Interviewer: How does a small helical binder grip a surface where oily and aromatic side chains lie among charged and polar ones? That is the problem posed by this site on the Clostridium UPF0102 protein SAMN04488528_102349.

The target sequence is: MKQHFNKSIGFYGESLACTILKSNGYKLLERNFSCKFGEIDIIALKDHILCFIEVKTRTSSKYGFPCESINYYKQKKLGRLAQFYVIKKGLTNHFLRFDALEIFLNSIDNNYDFNLIENAIYF

The starting 65-residue minibinder is: EEEYFTEEELAEMEEASEEWSRMARRLRREIRRASGKERERLRRQLRFLEFLIRVFEEDIREMQQ

Structure prediction before any mutation:
Amino acid sequence: MKQHFNKSIGFYGESLACTILKSNGYKLLERNFSCKFGEIDIIALKDHILCFIEVKTRTSSKYGFPCESINYYKQKKLGRLAQFYVIKKGLTNHFLRFDALEIFLNSIDNNYDFNLIENAIYF
Amino acid sequence: EEEYFTEEELAEMEEASEEWSRMARRLRREIRRASGKERERLRRQLRFLEFLIRVFEEDIREMQQ
């Protein structure tokens, strides 16, 4: 019951994320990318910048946005994931960026809002 | 559960690190000529690049112990 609700919202949020990003000039390269260093929700190109994007979907609850710095250890894992992707795909001549997309779903109706934050991680 | 790059991956990373260093030097030049919001955007790009170079150098040092 509650697990199905969360899974459905997660799936819907991921589909919305793709639509939102495309409408904002991103060209999607990967969805749900995973490697030995971790996972990232979306990898895309915007303005010739290779963007690693985390998507957070929220329903009518309080918004705790972690746009601040994350701990150094987690930053290193994200860095290694980005390095891994770049060497695997031969994309070494692109500038890199971590972005965040928050999607705020209204669980009562089908409306949503979003907040797209470029350079969401302070390195 | 820490994962590390293999020796082959580190060799490929060495070439990538050289490219990132060249890009960082280019960004530093562009930052000197830029102003306002554009300068801030370029600085954030530079920080990420410098972070990647630093992480690579740390990983090399860790492997050599």

Designer: All structures and binding changes here are computed, not measured. Each step makes a substitution in the parent sequence, the best binder so far.

Interviewer: Take L to Y at position 27, in the binder's first helix, where leucine rests on target F95. Is predicted binding stronger or weaker?

Designer: Much weaker. Tyrosine still meets F95, but binder E19 loses target T92. The rigid ring may fit poorly here.

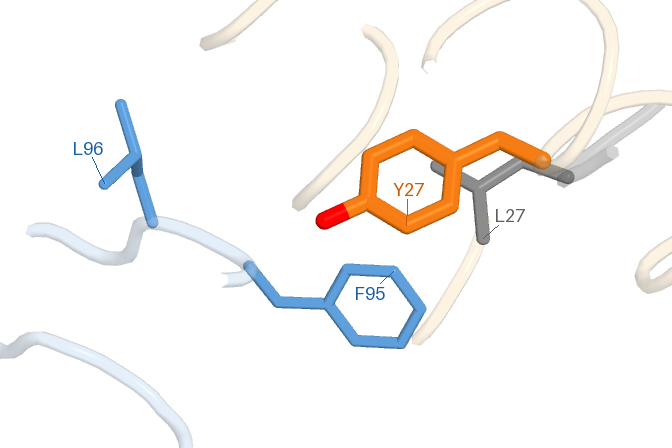
L to Y at position 27 near target F95 and L96, with the old side chain gray, the new orange and target residues blue. These views use one predicted model apiece and draw its polar contacts as dashes; only those that persist from model to model count as bonds in the text.

Interviewer: Loop residue F5 touches target F37, R80, Q83 and F84. Is predicted binding better after F to L at position 5?

Designer: No, far worse. Leucine keeps only F37, and probably lacks the reach to span this patch.

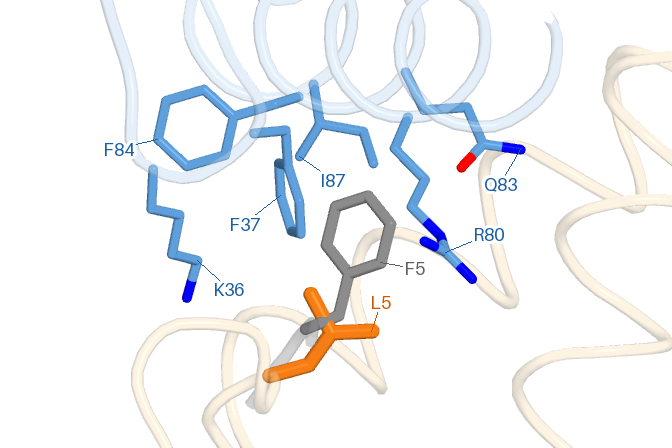
F to L at position 5, with target F37, R80, Q83 and F84.

Interviewer: How does F to M at position 5, on that same patch, rank against the parent sequence?

Designer: About level in predicted binding. Methionine retains phenylalanine's partners, suggesting that reach matters more than aromaticity. We keep F5.

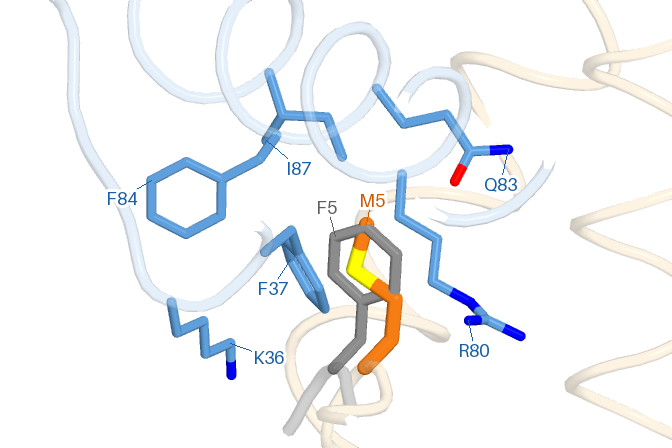
F to M at position 5, with target F37, R80, Q83 and F84.

Interviewer: In the second helix, L52 lies against target G79, Q83 and L96, with a backbone hydrogen bond to Q83. What happens with L to Q at position 52?

Designer: Predicted binding stays put, so leucine remains. Glutamine keeps the hydrogen bond and L96, and its similar size may make up for its polarity.

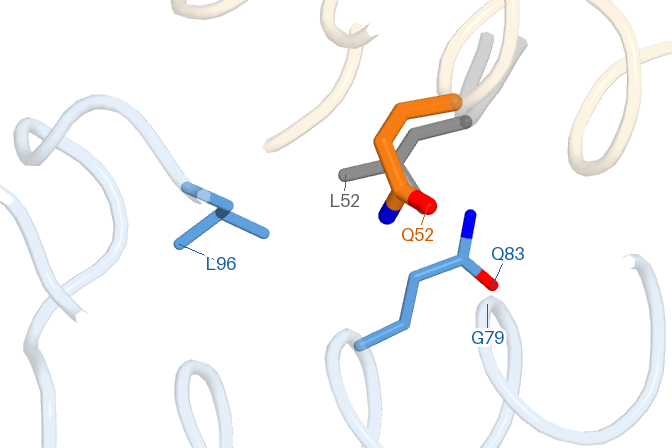
L to Q at position 52, with target G79, Q83 and L96.

Interviewer: Loop residue Y4 makes a backbone hydrogen bond to target K36. Stronger or weaker with Y to S at position 4?

Designer: Neither; the predictions are about equal. Serine keeps that bond, which apparently needs no ring. Y4 stays.

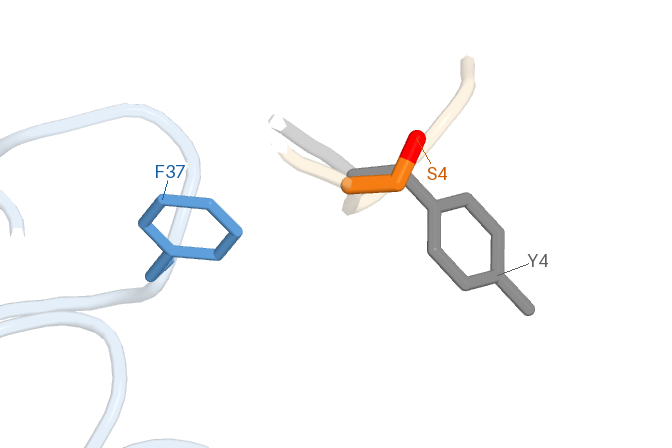
Y to S at position 4, beside target F37.

Interviewer: M23, in the first helix, contacts target N93, H94 and F95. Does M to Y at position 23 improve binding?

Designer: No, it's predicted to be far worse. Tyrosine loses H94, and binder L49 loses target F95. A stiff ring probably cannot settle where flexible methionine does.

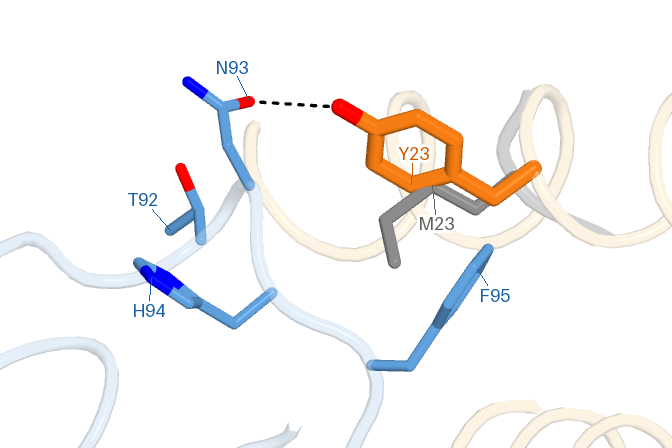
M to Y at position 23, with target N93, H94 and F95.

Interviewer: Where does L to S at position 52 rank, replacing the leucine against target G79, Q83 and L96?

Designer: Far below the parent sequence in the prediction. Serine holds Q83 but loses G79 and L96. Since glutamine is tolerated, the likely trouble is unfilled space more than polarity.

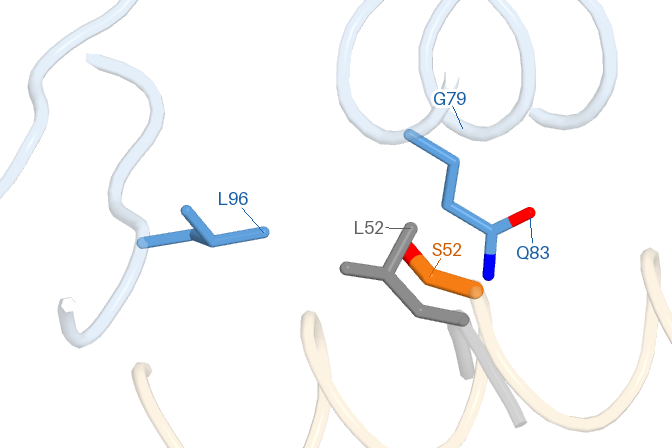
L to S at position 52, with target G79, Q83 and L96.

Interviewer: What does L to M at position 27 do, at the contact with target F95?

Designer: Binding likely stays put, and we retain leucine. Methionine also touches F95, so this spot seems to accept aliphatic chains more readily than tyrosine.

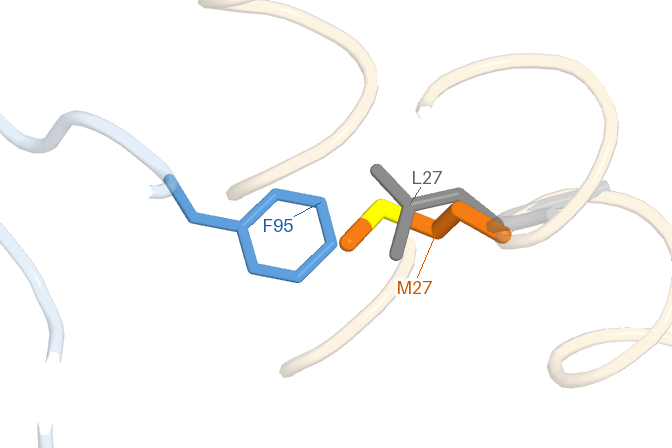
L to M at position 27, beside target F95.

Interviewer: F51, in the second helix, nestles among target Y72, Q75, K76 and F123. Stronger or weaker with F to E at position 51?

Designer: Much weaker by prediction, with no reliable bound arrangement to read contacts from. Trading a broad nonpolar ring for a charge presumably removes important packing.

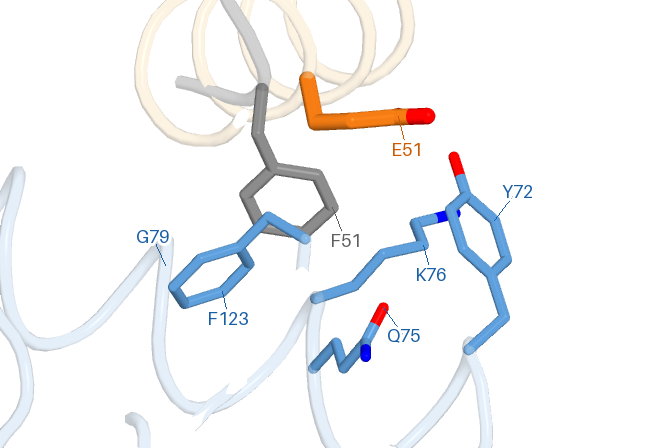
F to E at position 51, laid onto the earlier design's pose, with target Y72, Q75, K76 and F123.

Interviewer: The binder's terminal E1 has no lasting target contact. Is binding better after E to K at position 1?

Designer: The prediction is essentially unchanged. Lysine finds no steady partner either, which probably explains the indifference to charge. We still have the starting sequence.

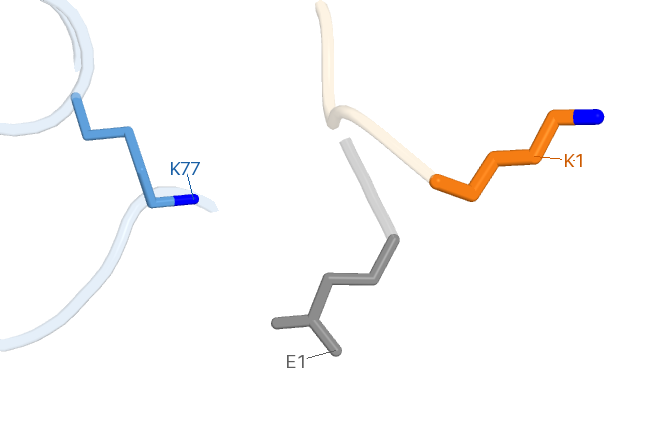
E to K at position 1, with target K77.

Interviewer: A16, in the first helix, only grazes target I87 and T92. How does A to V at position 16 rank?

Designer: Above the parent sequence in predicted binding, so V16 carries forward. Valine meets target V86, while binder F5 gains I87 and binder W20 gains L96, though some contacts with target R80 and T92 go. The added methyl groups probably fill a small hydrophobic gap.

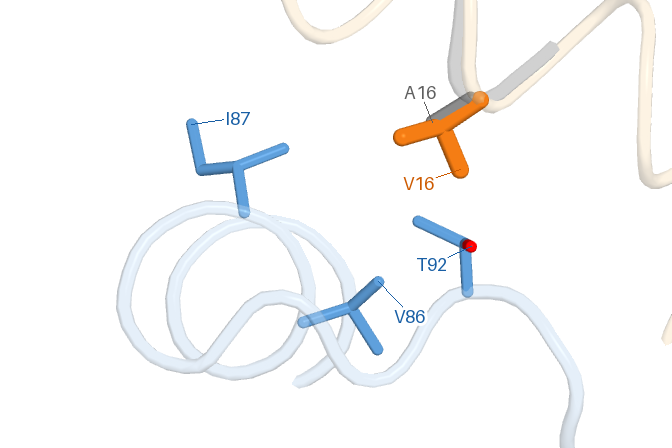
A to V at position 16, with target V86, I87 and T92.

Interviewer: In this background, what happens with Y to S at position 4, whose backbone bonds to target K36?

Designer: Again, binding likely holds steady. The backbone bond persists, apparently regardless of side chain, and we keep tyrosine.

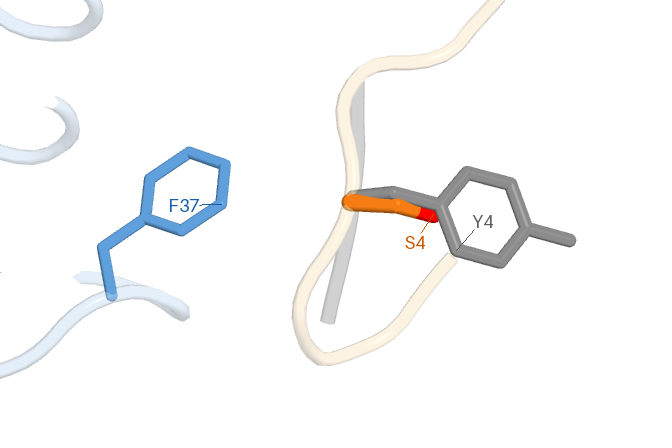
Y to S at position 4 in the V16 background, beside target F37.

Interviewer: V55, in the second helix, leans on target K76. Stronger or weaker with V to D at position 55?

Designer: Much weaker, the prediction says. Aspartate forms a salt bridge with K76, but binder F51 loses target Y72 and K76. The ion pair seemingly cannot repay the disturbed packing and the cost of shedding water.

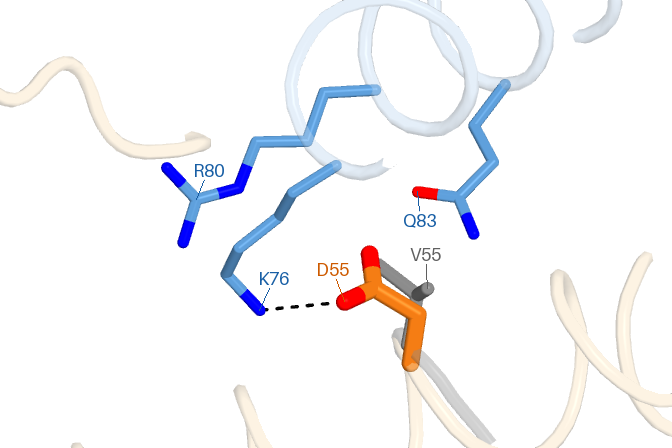
V to D at position 55, with target K76, R80 and Q83.

Interviewer: E19, in the first helix, now hardly reaches target T92 and N93. Is predicted binding better after E to K at position 19?

Designer: Better, yes, and K19 joins the parent sequence. Lysine hydrogen-bonds to both and lies against T92. Its longer chain and donor amine plausibly suit this polar loop.

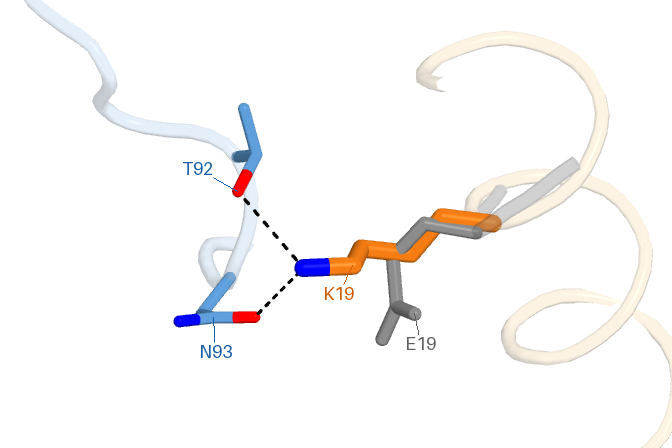
E to K at position 19, with target T92 and N93.

Interviewer: Loop residue E3 just brushes target F37. Where does E to P at position 3 rank?

Designer: Below the parent sequence in predicted binding. Proline settles on F37, but binder Y4 loses F37 and binder F5 loses target Q83. It may constrain the loop unfavorably.

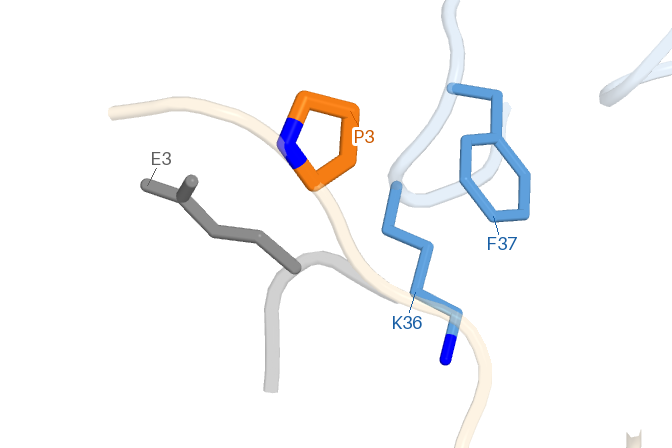
E to P at position 3, with target K36 and F37.

Interviewer: F48, in the second helix, presses on target L96, R97 and F123. What happens with F to V at position 48?

Designer: Binding likely goes up, so we adopt V48. Valine keeps L96 and F123 and exchanges R97 for F98. A compact side chain may seat better against this hydrophobic strand.

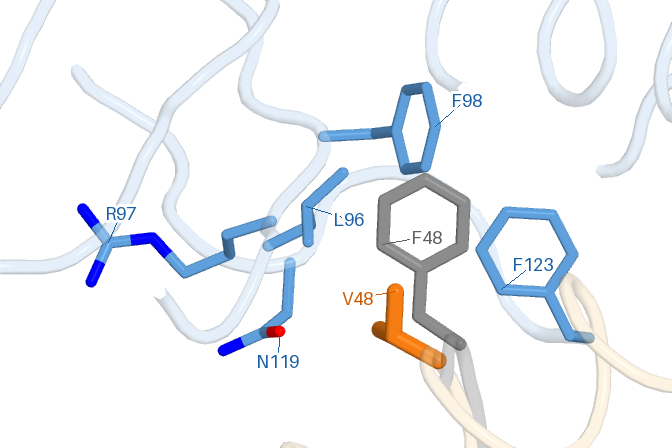
F to V at position 48, with target L96, R97, F98 and F123.

Interviewer: Binder V16 sits on target V86. Stronger or weaker with V to Y at position 16?

Designer: Weaker, as modelled. Tyrosine leaves V86 for I87 and T92, while binder F5 and E9 lose I87. The gap seems large enough for valine but too small for this ring.

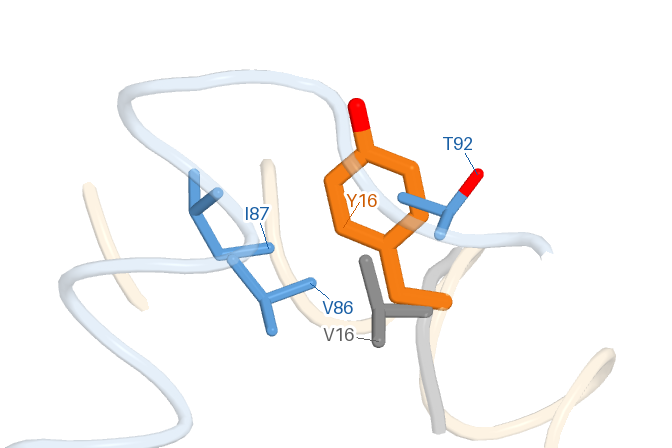
V to Y at position 16, with target V86, I87 and T92.

Interviewer: R44, in the second helix, touches target N119. Does R to E at position 44 improve binding?

Designer: It's predicted to be about the same, so arginine stays. Glutamate keeps the contact and adds a hydrogen bond to N119, perhaps worth little where water competes.

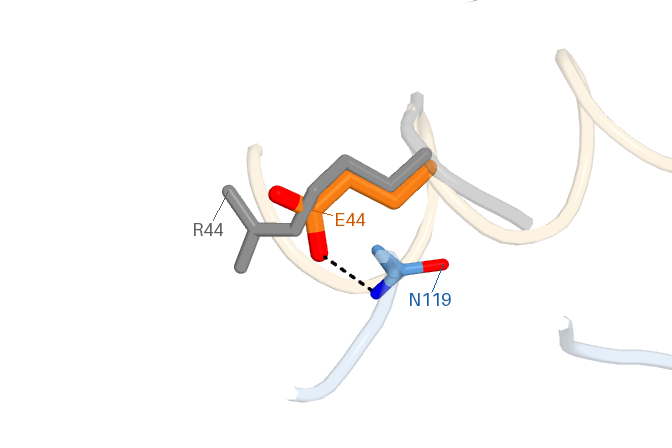
R to E at position 44, beside target N119.

Interviewer: L52 now contacts target G79 and L96 and keeps its backbone bond to Q83. How does L to F at position 52 rank?

Designer: Below the parent sequence in the prediction. The ring adds packing with target A82, Q83 and F98, but binder V16 loses V86 and binder V48 loses F98. It probably crowds its neighbors, so medium size looks best here.

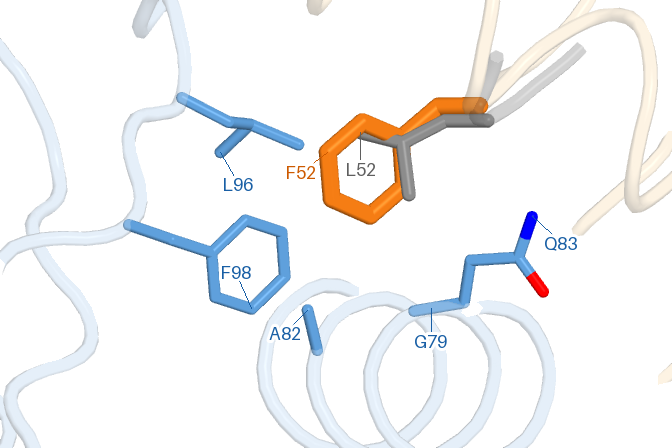
L to F at position 52, with target G79, A82, Q83, L96 and F98.

Interviewer: Which design comes out best overall?

Designer: The one carrying V16, K19 and V48. It is predicted to bind far better than the start, with a confidently modelled interface.

Its sequence is: EEEYFTEEELAEMEEVSEKWSRMARRLRREIRRASGKERERLRRQLRVLEFLIRVFEEDIREMQQ

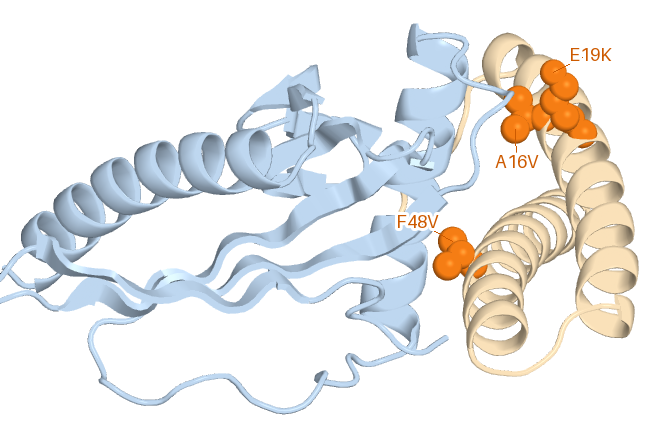
The final complex, with the target pale blue, the binder pale orange and the side chains that differ from the start as orange spheres.

Interviewer: So what does this target want from a binder?

Designer: The predictions favor nonpolar side chains sized to their spaces. That means valine at binder position 16 against target V86, valine at 48 against L96, F98 and F123, and a medium chain at 52 against G79 and L96. They favor phenylalanine or methionine at 5 against target F37 and F84, methionine at 23 and leucine or methionine at 27 against F95, and keeping binder F51 and V55 near target Q75 and K76. Lysine at 19 suits target T92 and N93, while binder positions 1, 4 and 44 tolerate the substitutions tried.

They disfavor tyrosine at 16, 23 or 27, serine or phenylalanine at 52, leucine at 5, proline at 3, and acids at 51 or 55. A new contact seems worth having only when the surrounding packing largely survives.